# Minibinder design against very short patch repair endonuclease

The target is a bacterial very short patch repair endonuclease.

Target sequence: MRARRKPMTRSENMARVKSKNTKPEVYLRKLLWHEGLRYRINYKDLSGKPDIYLPGYRTAIFVNGCFWHLHEGCKLSTIPKTNYDFWKEKLEGNAERDKRNYKKLEALGINVVVVWGCEIKEMMKSEETERDFIKKLVNLITAKEQS

Starting binder: QQQEEDVPDEDLTPQQRELRRLNRELDDLMEQYEYLFEFGDPSSPDDRMELRALMAAAQETVNEIIAVRQ

Co-folded model of the target and the binder:
């Protein structure tokens, strides 16, 4: 008969997790830096406090986790079954708040670009995917104004 | 105008302080869960175990939030 395993405390769980990972926004910022783009981080003066703001291009970039922001059509975007009503309200509320923030920024003439966690995941797996995505992203940021 | 998160703890009721603490704890847990959920290896038993531990802690925190709101 095996002894019961003692459950980890919240503090022990948090310590284990924090030892491990580079945040997706840091990964993306390094790629933008290598492209020669100038930006500010966590720009709190704008609606939604975009993760990255490029003043020279009037462009705000949001790095959104697919779970937390309910990326539509993404297999990583699921609502937990336990406490379902709580999570549904929380996650749908996040998505609705995102929409309002983007509309406010667009009303100010700010270009809004969303980069999803699943996209960064694919970039991290493949140099070709990374190059293709960065070319697309740089084009979205620096695109010639439409006449 | 001051954002709600700028309100000092001494200006909150005990219930409001507890909800602030629990919501911050939930946010921190879910930041870590989301990273592992999206960037982890779904075939790794260690990653699956860590995801379960994070979600269990998050659900315990959610249960506390619901109870405090009563």
């Amino acid at each position: 008969m095996r002894a019961r395993r003692k459950p980890m405390t919240r503090s022990e769980n948090m310590a284990r997790v924090k030892s491990k990972n580079t945040k997706p926004e840091v990964y993306l910022r390094k790629l933008l830096w290598h492209e020669g783009l100038r930006y500010r981080i966590n720009y709190k003066d704008l609606s939604g406090k975009p993760d990255i703001y490029l003043p020279g291009y009037r462009t705000a970039i949001f790095v959104n986790g697919c779970f937390w922001h309910l990326h539509e059509g993404c297999k990583l975007s699921t609502i937990p079954k336990t406490n379902y009503d709580f999570w549904k309200e929380k996650l749908e509320g996040n998505a609705e708040r995102d929409k309002r923030n983007y509309k406010k920024l667009e009303a100010l003439g700010i270009n809004v670009v969303v980069v999803w966690g699943c996209e960064i995941k694919e970039m991290m797996k493949s140099e070709e995917t990374e190059r293709d995505f960065i070319k697309k992203l740089v084009n979205l940021i620096t695109a010639k104004e439409q006449s | 105008q001051q954002q709600e998160e700028d309100v000092p703890d001494e200006d909150l009721t005990p219930q409001q302080r507890e909800l602030r603490r629990l919501n911050r704890e939930l946010d921190d847990l879910m930041e870590q869960y989301e990273y592992l959920f999206e960037f982890g290896d779904p075939s790794s038993p260690d990653d699956r175990m860590e995801l379960r531990a994070l979600m269990a802690a998050a659900q315990e925190t959610v249960n506390e939030i619901i109870a405090v709101r009563q």

All structures and binding changes described here are computed predictions, not experimental observations.

## 1. E60Q

Glu60, on the binder's second helix, rests against the target's Arg10. The binder bearing E60Q is predicted to engage the target about as tightly as the starting design, which stays in place. Gln60 makes no lasting contact, suggesting that the acid here contributes little.

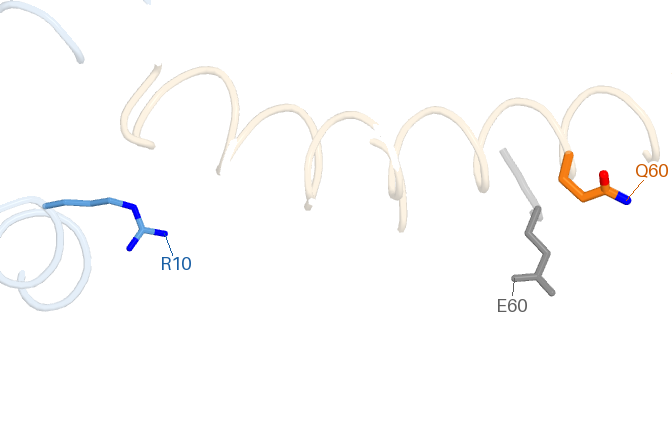
E60Q beside the target's Arg10, with the old side chain gray, the new one orange and target residues blue. These views use one predicted model apiece and draw its polar contacts as dashes; the text counts only contacts that most of the models share.

## 2. L29F, Q32M and Q59R

On the binder's first helix, Leu29 grazes the target's Met14 and Gln32 touches Val17. Gln59, on the second, hydrogen-bonds to the target's Thr82 backbone, Asn83 and Trp87. With these swaps, the binder appears in the model to bind less tightly. Phe29 meets Met14 and Met32 keeps Val17, but Arg59 finds no partner and the binder repositions. Losing the glutamine's bonds is a plausible cause, though the swaps are not separated.

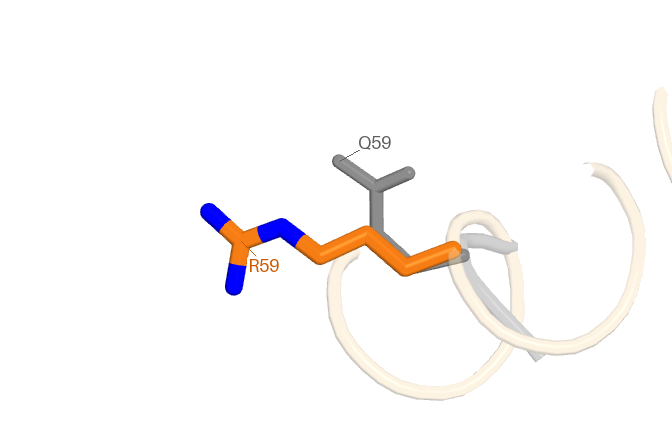
Q59R, with the old binder overlaid on the new pose and no target residue near enough to draw.

## 3. E34M, L54R and R69Y

The binder's Glu34 hydrogen-bonds to the target's backbone at Cys66, Phe67 and Trp68. Its Leu54 touches the target's Val17, and its Arg69 brushes Phe86. Together, the swaps severely compromise predicted affinity. The model cannot place the binder reliably, so no new contacts can be read. Methionine cannot reproduce the glutamate's hydrogen bonds, but any of the swaps could contribute.

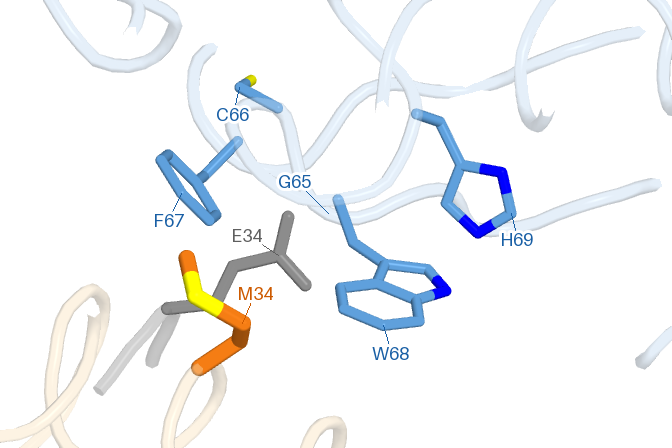
E34M beside target residues Gly65, Cys66, Phe67, Trp68 and His69.

## 4. Q59I

This swap alone replaces the binder glutamine that bonds to the target's Thr82, Asn83 and Trp87. The binder bearing Q59I is predicted to engage the target less tightly than the best design so far. Ile59 holds no contact and the binder moves, separating its Leu26 from the target's Trp87. The site probably needs an amide's ability to donate and accept hydrogen bonds.

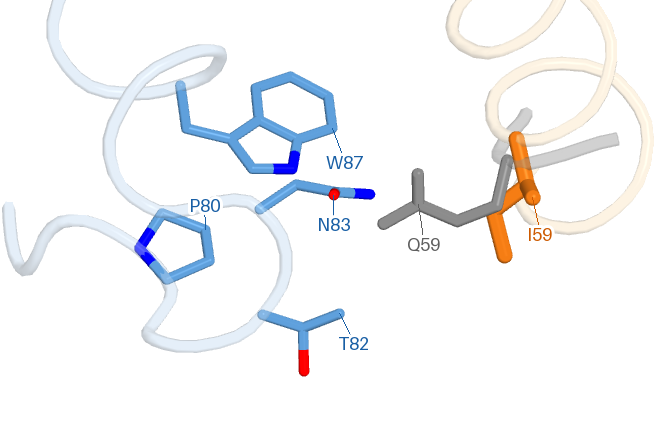
Q59I with the target's Pro80, Thr82, Asn83 and Trp87.

## 5. V62P

Val62, in the binder's second helix, sits against the target's Asn83, Phe86 and Trp87. With V62P, the modelled binder appears to bind far less tightly. Pro62 loses Trp87, and the binder's neighboring Asn63 loses its hydrogen bond to Asn83. Proline lacks a backbone NH and likely distorts the helix.

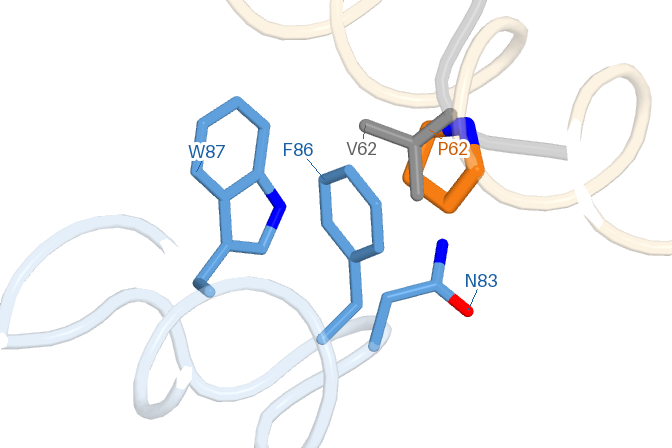
V62P near the target's Asn83, Phe86 and Trp87, with the old binder overlaid on the new pose.

## 6. Q59V

A small branched side chain replaces the binder's Gln59, partner of the target's Thr82, Asn83 and Trp87. The Q59V swap compromises predicted affinity. Val59 does not engage the target, and the binder settles differently. New salt bridges to the target's Lys121 and Glu89 apparently cannot make up for the missing hydrogen bonds.

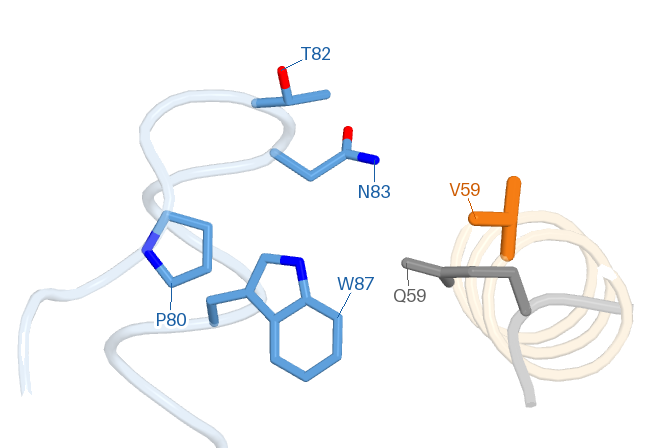
Q59V with the target's Pro80, Thr82, Asn83 and Trp87.

## 7. Q59F

Here an aromatic ring replaces the binder's Gln59 beside the target's Thr82, Asn83 and Trp87. The binder bearing Q59F is expected to engage the target far less tightly than the best design so far. Phe59 finds no stable contact, and the binder's first helix loses contacts with the target's Gly65, Trp68 and Trp87. The ring cannot replace the amide's bonds and may also be too bulky.

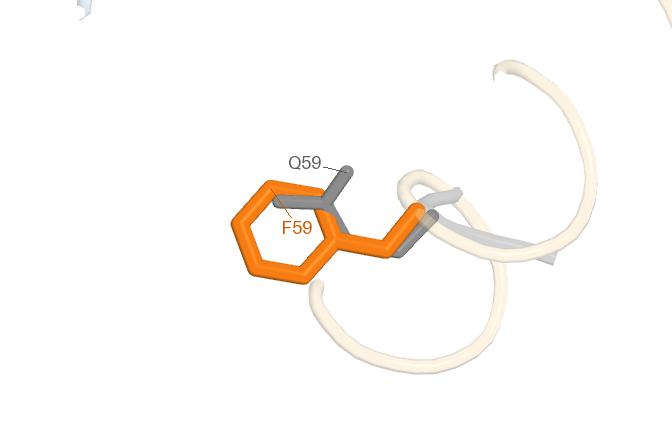
Q59F, with the old binder overlaid on the new pose and no target residue within drawing range.

## 8. E25I, Y33F and E60L

The binder's Glu25 forms a salt bridge with the target's Arg10, which Glu60 also touches, while the binder's Tyr33 skims the target's Phe67. With these swaps, the binder appears in the model to bind about as tightly, and they are not kept. None of the new side chains holds a contact. The Arg10 interactions seem dispensable, perhaps because exposed charges are already well satisfied by water.

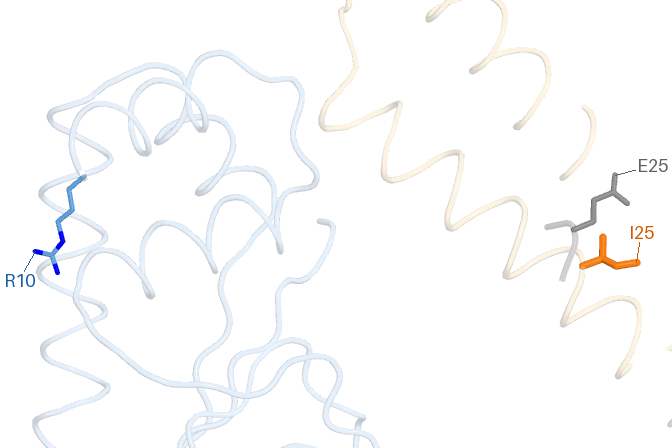
E25I beside the target's Arg10.

## 9. Q32R, Y35E and V62A

The binder's Gln32 touches the target's Val17, Tyr35 lies against Pro24, and Val62 meets Asn83, Phe86 and Trp87. Together, the swaps boost predicted affinity, and all are carried forward in the best design so far.

Arg32 has no regular partner, and Ala62 keeps only Phe86. Glu35 nestles against the target's Thr22 and hydrogen-bonds to the Lys23 backbone. Elsewhere, the binder's Asn23 bonds to the target's Lys90, Ile66 reaches Phe86, and Arg69 pairs with Glu89. The new backbone bond and a closer fit around Phe86 may both help, but this design cannot apportion credit.

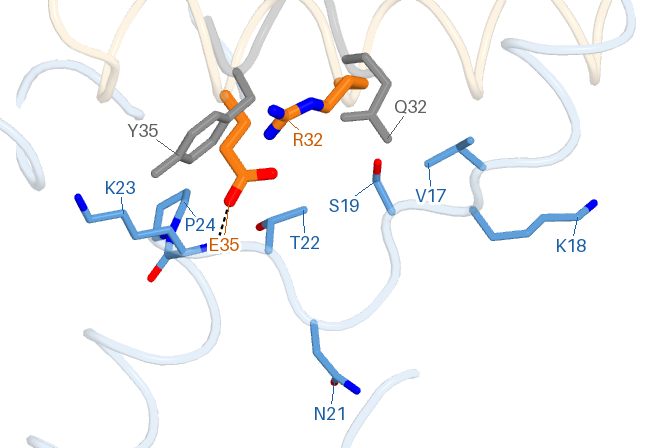
Y35E and Q32R with target residues including Val17, Thr22, Lys23 and Pro24.

## 10. E34N

The binder's Glu34 now lies against the target's Gly65, Phe67 and Trp68, bonding to the backbone of the latter two. The binder bearing E34N is predicted to engage the target more tightly than the best design so far, and replaces it.

Asn34 touches the same residues and keeps the Trp68 backbone bond. The binder's Tyr33 gains contact with the target's Phe67, Asp28 with Met14, and Leu29 with Arg10. A shorter, neutral amide may let the helix sit closer while avoiding the cost of burying a charge.

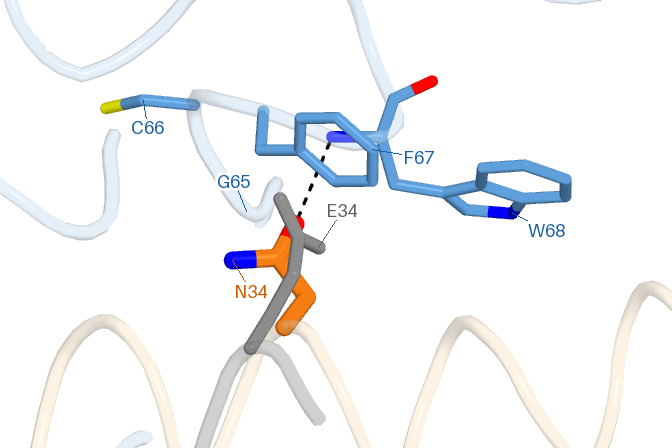
E34N with the target's Gly65, Cys66, Phe67 and Trp68.

## 11. D28A, E38T and D46A

The binder's Asp28 touches the target's Met14, while Asp46 has no partner. Its Glu38 bonds to the target's Cys66 and Phe67 backbone and contacts Gly65, Leu76 and Lys121. With these swaps, the modelled binder appears to bind less tightly. Neither alanine engages the target, and Thr38 touches only Gly117. The lost backbone bonds are a likely cause, though the swaps act together here.

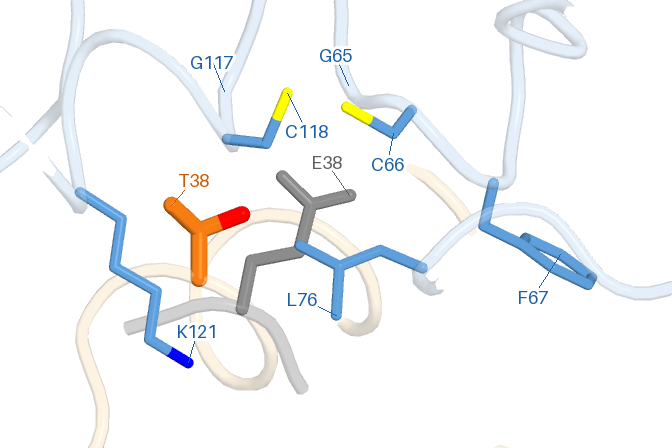
E38T with target residues including Cys66, Phe67, Leu76, Gly117 and Lys121.

## 12. E38T

This design changes only the binder's Glu38, which reaches the target's backbone at Cys66 and Phe67. The E38T swap compromises predicted affinity, so it is enough by itself to cause a loss like that in design 11. Thr38 rests against the target's Gly117 and Lys121 without hydrogen-bonding. Although polar, threonine is probably too short to reach the loop.

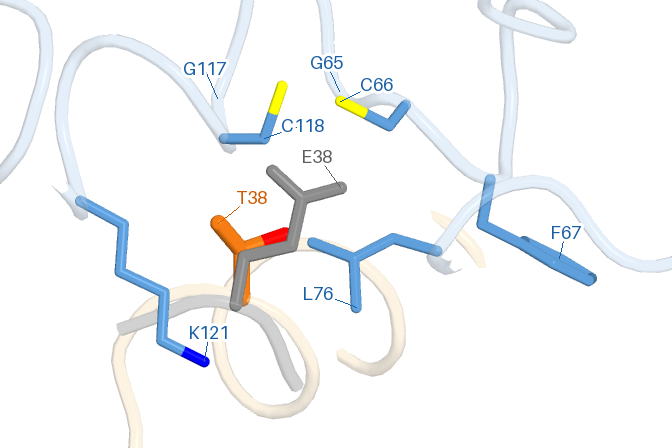
E38T alone, with target residues including Cys66, Phe67, Leu76, Gly117 and Lys121.

## 13. E25V

The binder's Glu25 pairs with the target's Arg10 and touches Met14. The binder bearing E25V is predicted to engage the target about as tightly as the best design so far, which stands. Val25 meets the target's Ser11 and Glu12 instead, and nearby binder residues pick up Glu12 and Ala15. This stretch of the target seems to accept interchangeable contacts.

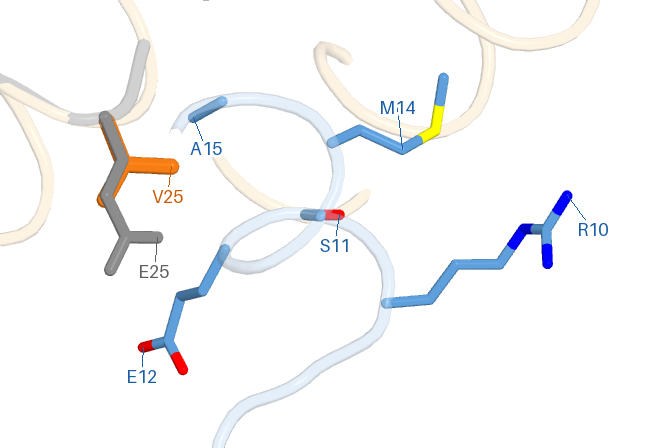
E25V with the target's Arg10, Ser11, Glu12, Met14 and Ala15.

## 14. E35Y

The binder's Glu35, which touches the target's Thr22 and bonds to the Lys23 backbone, reverts to tyrosine. With E35Y, the binder appears in the model to bind less tightly. Tyr35 returns to the target's Pro24 and the backbone bond disappears. That bond seems worth more than the ring's contact, which supports a role for Y35E in design 9.

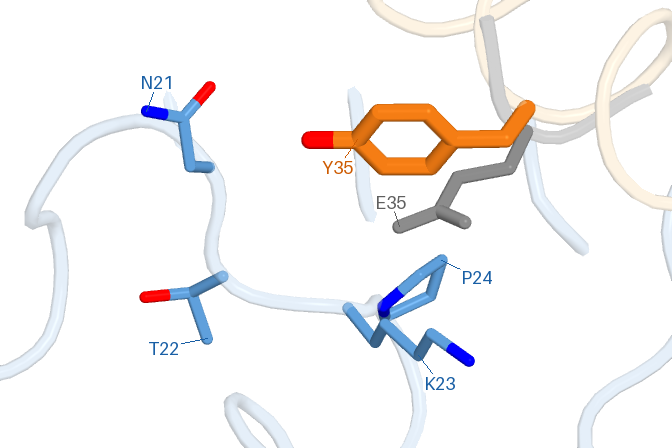
E35Y with the target's Asn21, Thr22, Lys23 and Pro24.

## 15. E35I

Isoleucine replaces the binder's Glu35 at the target's Thr22 and Lys23. The E35I swap compromises predicted affinity. Ile35 only grazes the target's Thr22 and Pro24, and the binder's Glu31 ends up near the like-charged target Glu25. Again, the missing backbone bond is the likely reason.

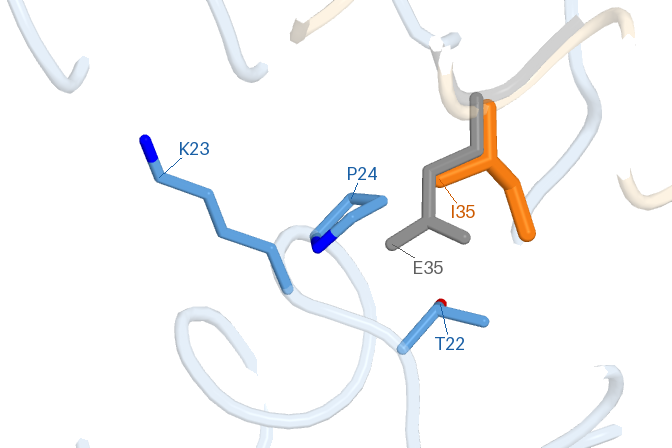
E35I with the target's Thr22, Lys23 and Pro24.

## 16. E35Y, A58F and I66S

The binder's Glu35 bonds to the target's Lys23 backbone, while Ala58 rests on Trp87 and Ile66 on Phe86. The binder bearing these swaps is predicted to engage the target far less tightly than the best design so far. No dependable binding arrangement emerges. E35Y alone costs less, so crowding by Phe58 or the loss of Ile66's hydrophobic surface may add to the damage.

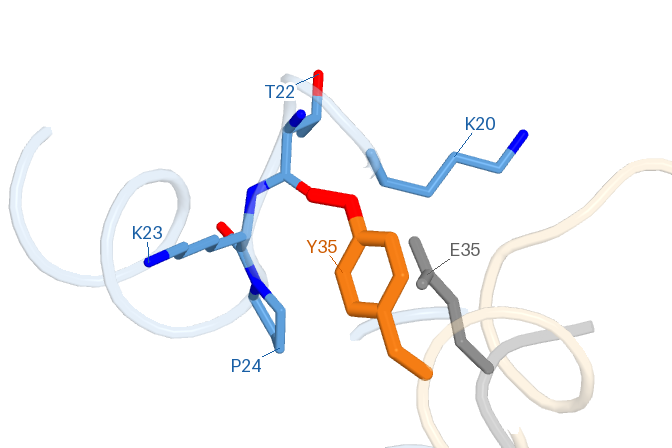
E35Y with the target's Lys20, Thr22, Lys23 and Pro24.

## 17. A58G

The methyl group of the binder's Ala58 lies against the target's Trp87. With A58G, the modelled binder appears to bind more tightly, and this becomes the best design so far. Gly58 only brushes Trp87, and the binder's Asp28 leaves the target's Met14, so the contacts do not explain the gain. Removing the methyl may give the tryptophan room, despite glycine's usual cost to helix stability.

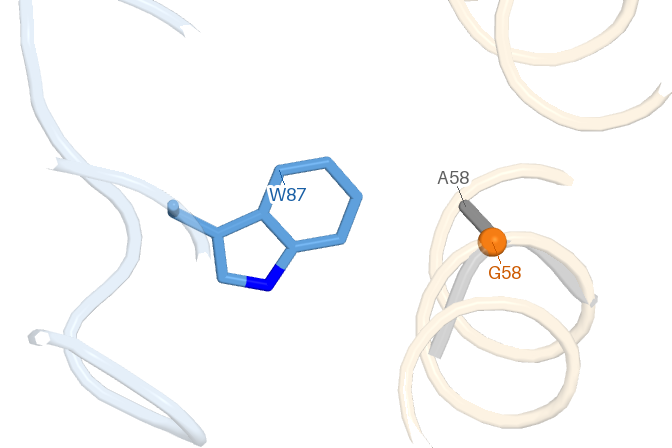
A58G beside the target's Trp87.

## 18. E35P

Proline replaces the binder's Glu35, which touches the target's Thr22 and bonds to the Lys23 backbone. The E35P swap compromises predicted affinity. Pro35 scarcely reaches Thr22, while the binder's Met30 loses the target's Phe67 and Glu31 loses Trp68. Besides removing the hydrogen bond, proline probably disturbs the first helix.

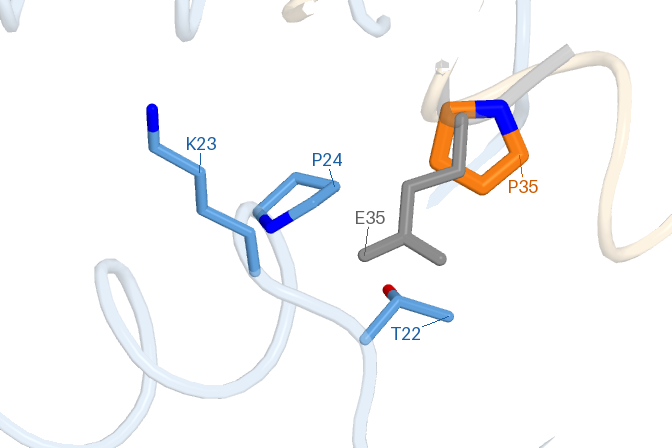
E35P with the target's Thr22, Lys23 and Pro24.

## 19. D27T

The binder's Asp27 touches the target's Trp68 and forms a salt bridge with Lys90. The binder bearing D27T is predicted to engage the target about as tightly as the best design so far, so the swap is not kept. Thr27 retains Trp68 but not the salt bridge, which apparently adds little.

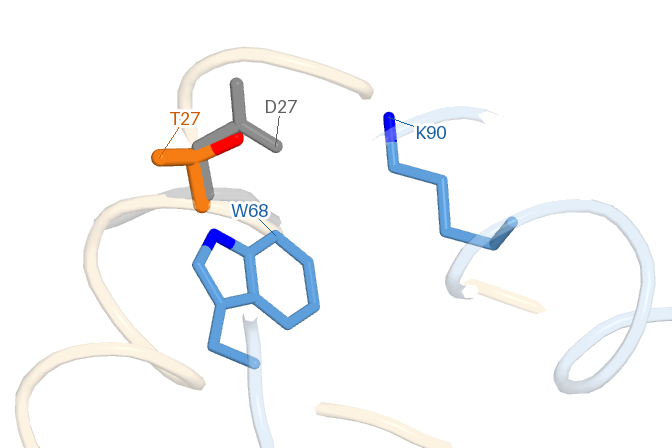
D27T with the target's Trp68 and Lys90.

## The final design

The best overall is design 17, carrying Q32R, E34N, Y35E, A58G and V62A. It is predicted to bind far more tightly than the starting binder, with a confidently modelled interface.

Final sequence: QQQEEDVPDEDLTPQQRELRRLNRELDDLMERYNELFEFGDPSSPDDRMELRALMAAGQETANEIIAVRQ

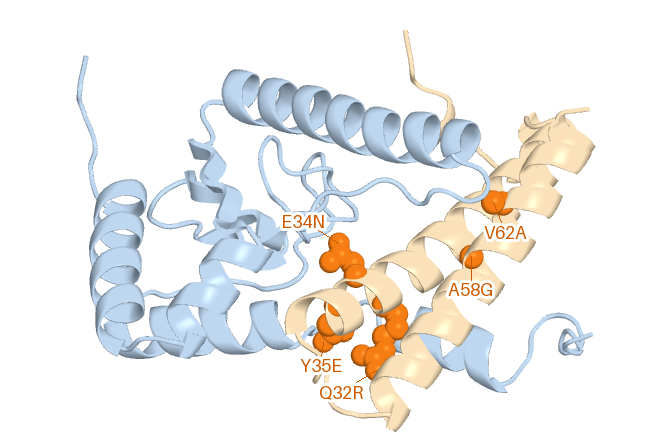
The final complex, with the target pale blue, the binder pale orange and side chains that differ from the start as orange spheres.

## What this target wants from a binder

The predictions favor polar side chains that hydrogen-bond to the target's loop backbones. On the binder's first helix, these are Asn34 at the target's Phe67 and Trp68, Glu38 at Cys66 and Phe67, and Glu35 at Lys23. On the second, Gln59 bonds to the target's Thr82, Asn83 and Trp87.

Hydrophobic contacts surround these bonds. The binder's Leu26 and Met30 cover the target's aromatic patch of Phe67, Trp68, Phe86 and Trp87, while Ile65 and Ile66 meet Phe86. The binder's Phe37 touches the target's Leu76, and Phe39 sits among Pro24, Ile120 and Met124. None of these positions is swapped alone, so their importance is inferred from the structure.

Facing the target's Phe86 and Trp87, the predictions favor small binder residues: glycine at 58 and, less certainly, alanine at 62. They disfavor hydrophobic replacements at 35 and 59, shortening Glu38 to threonine, and proline at 35 or 62. The salt bridges to the target's Arg10 and Lys90 can each be given up with little predicted effect.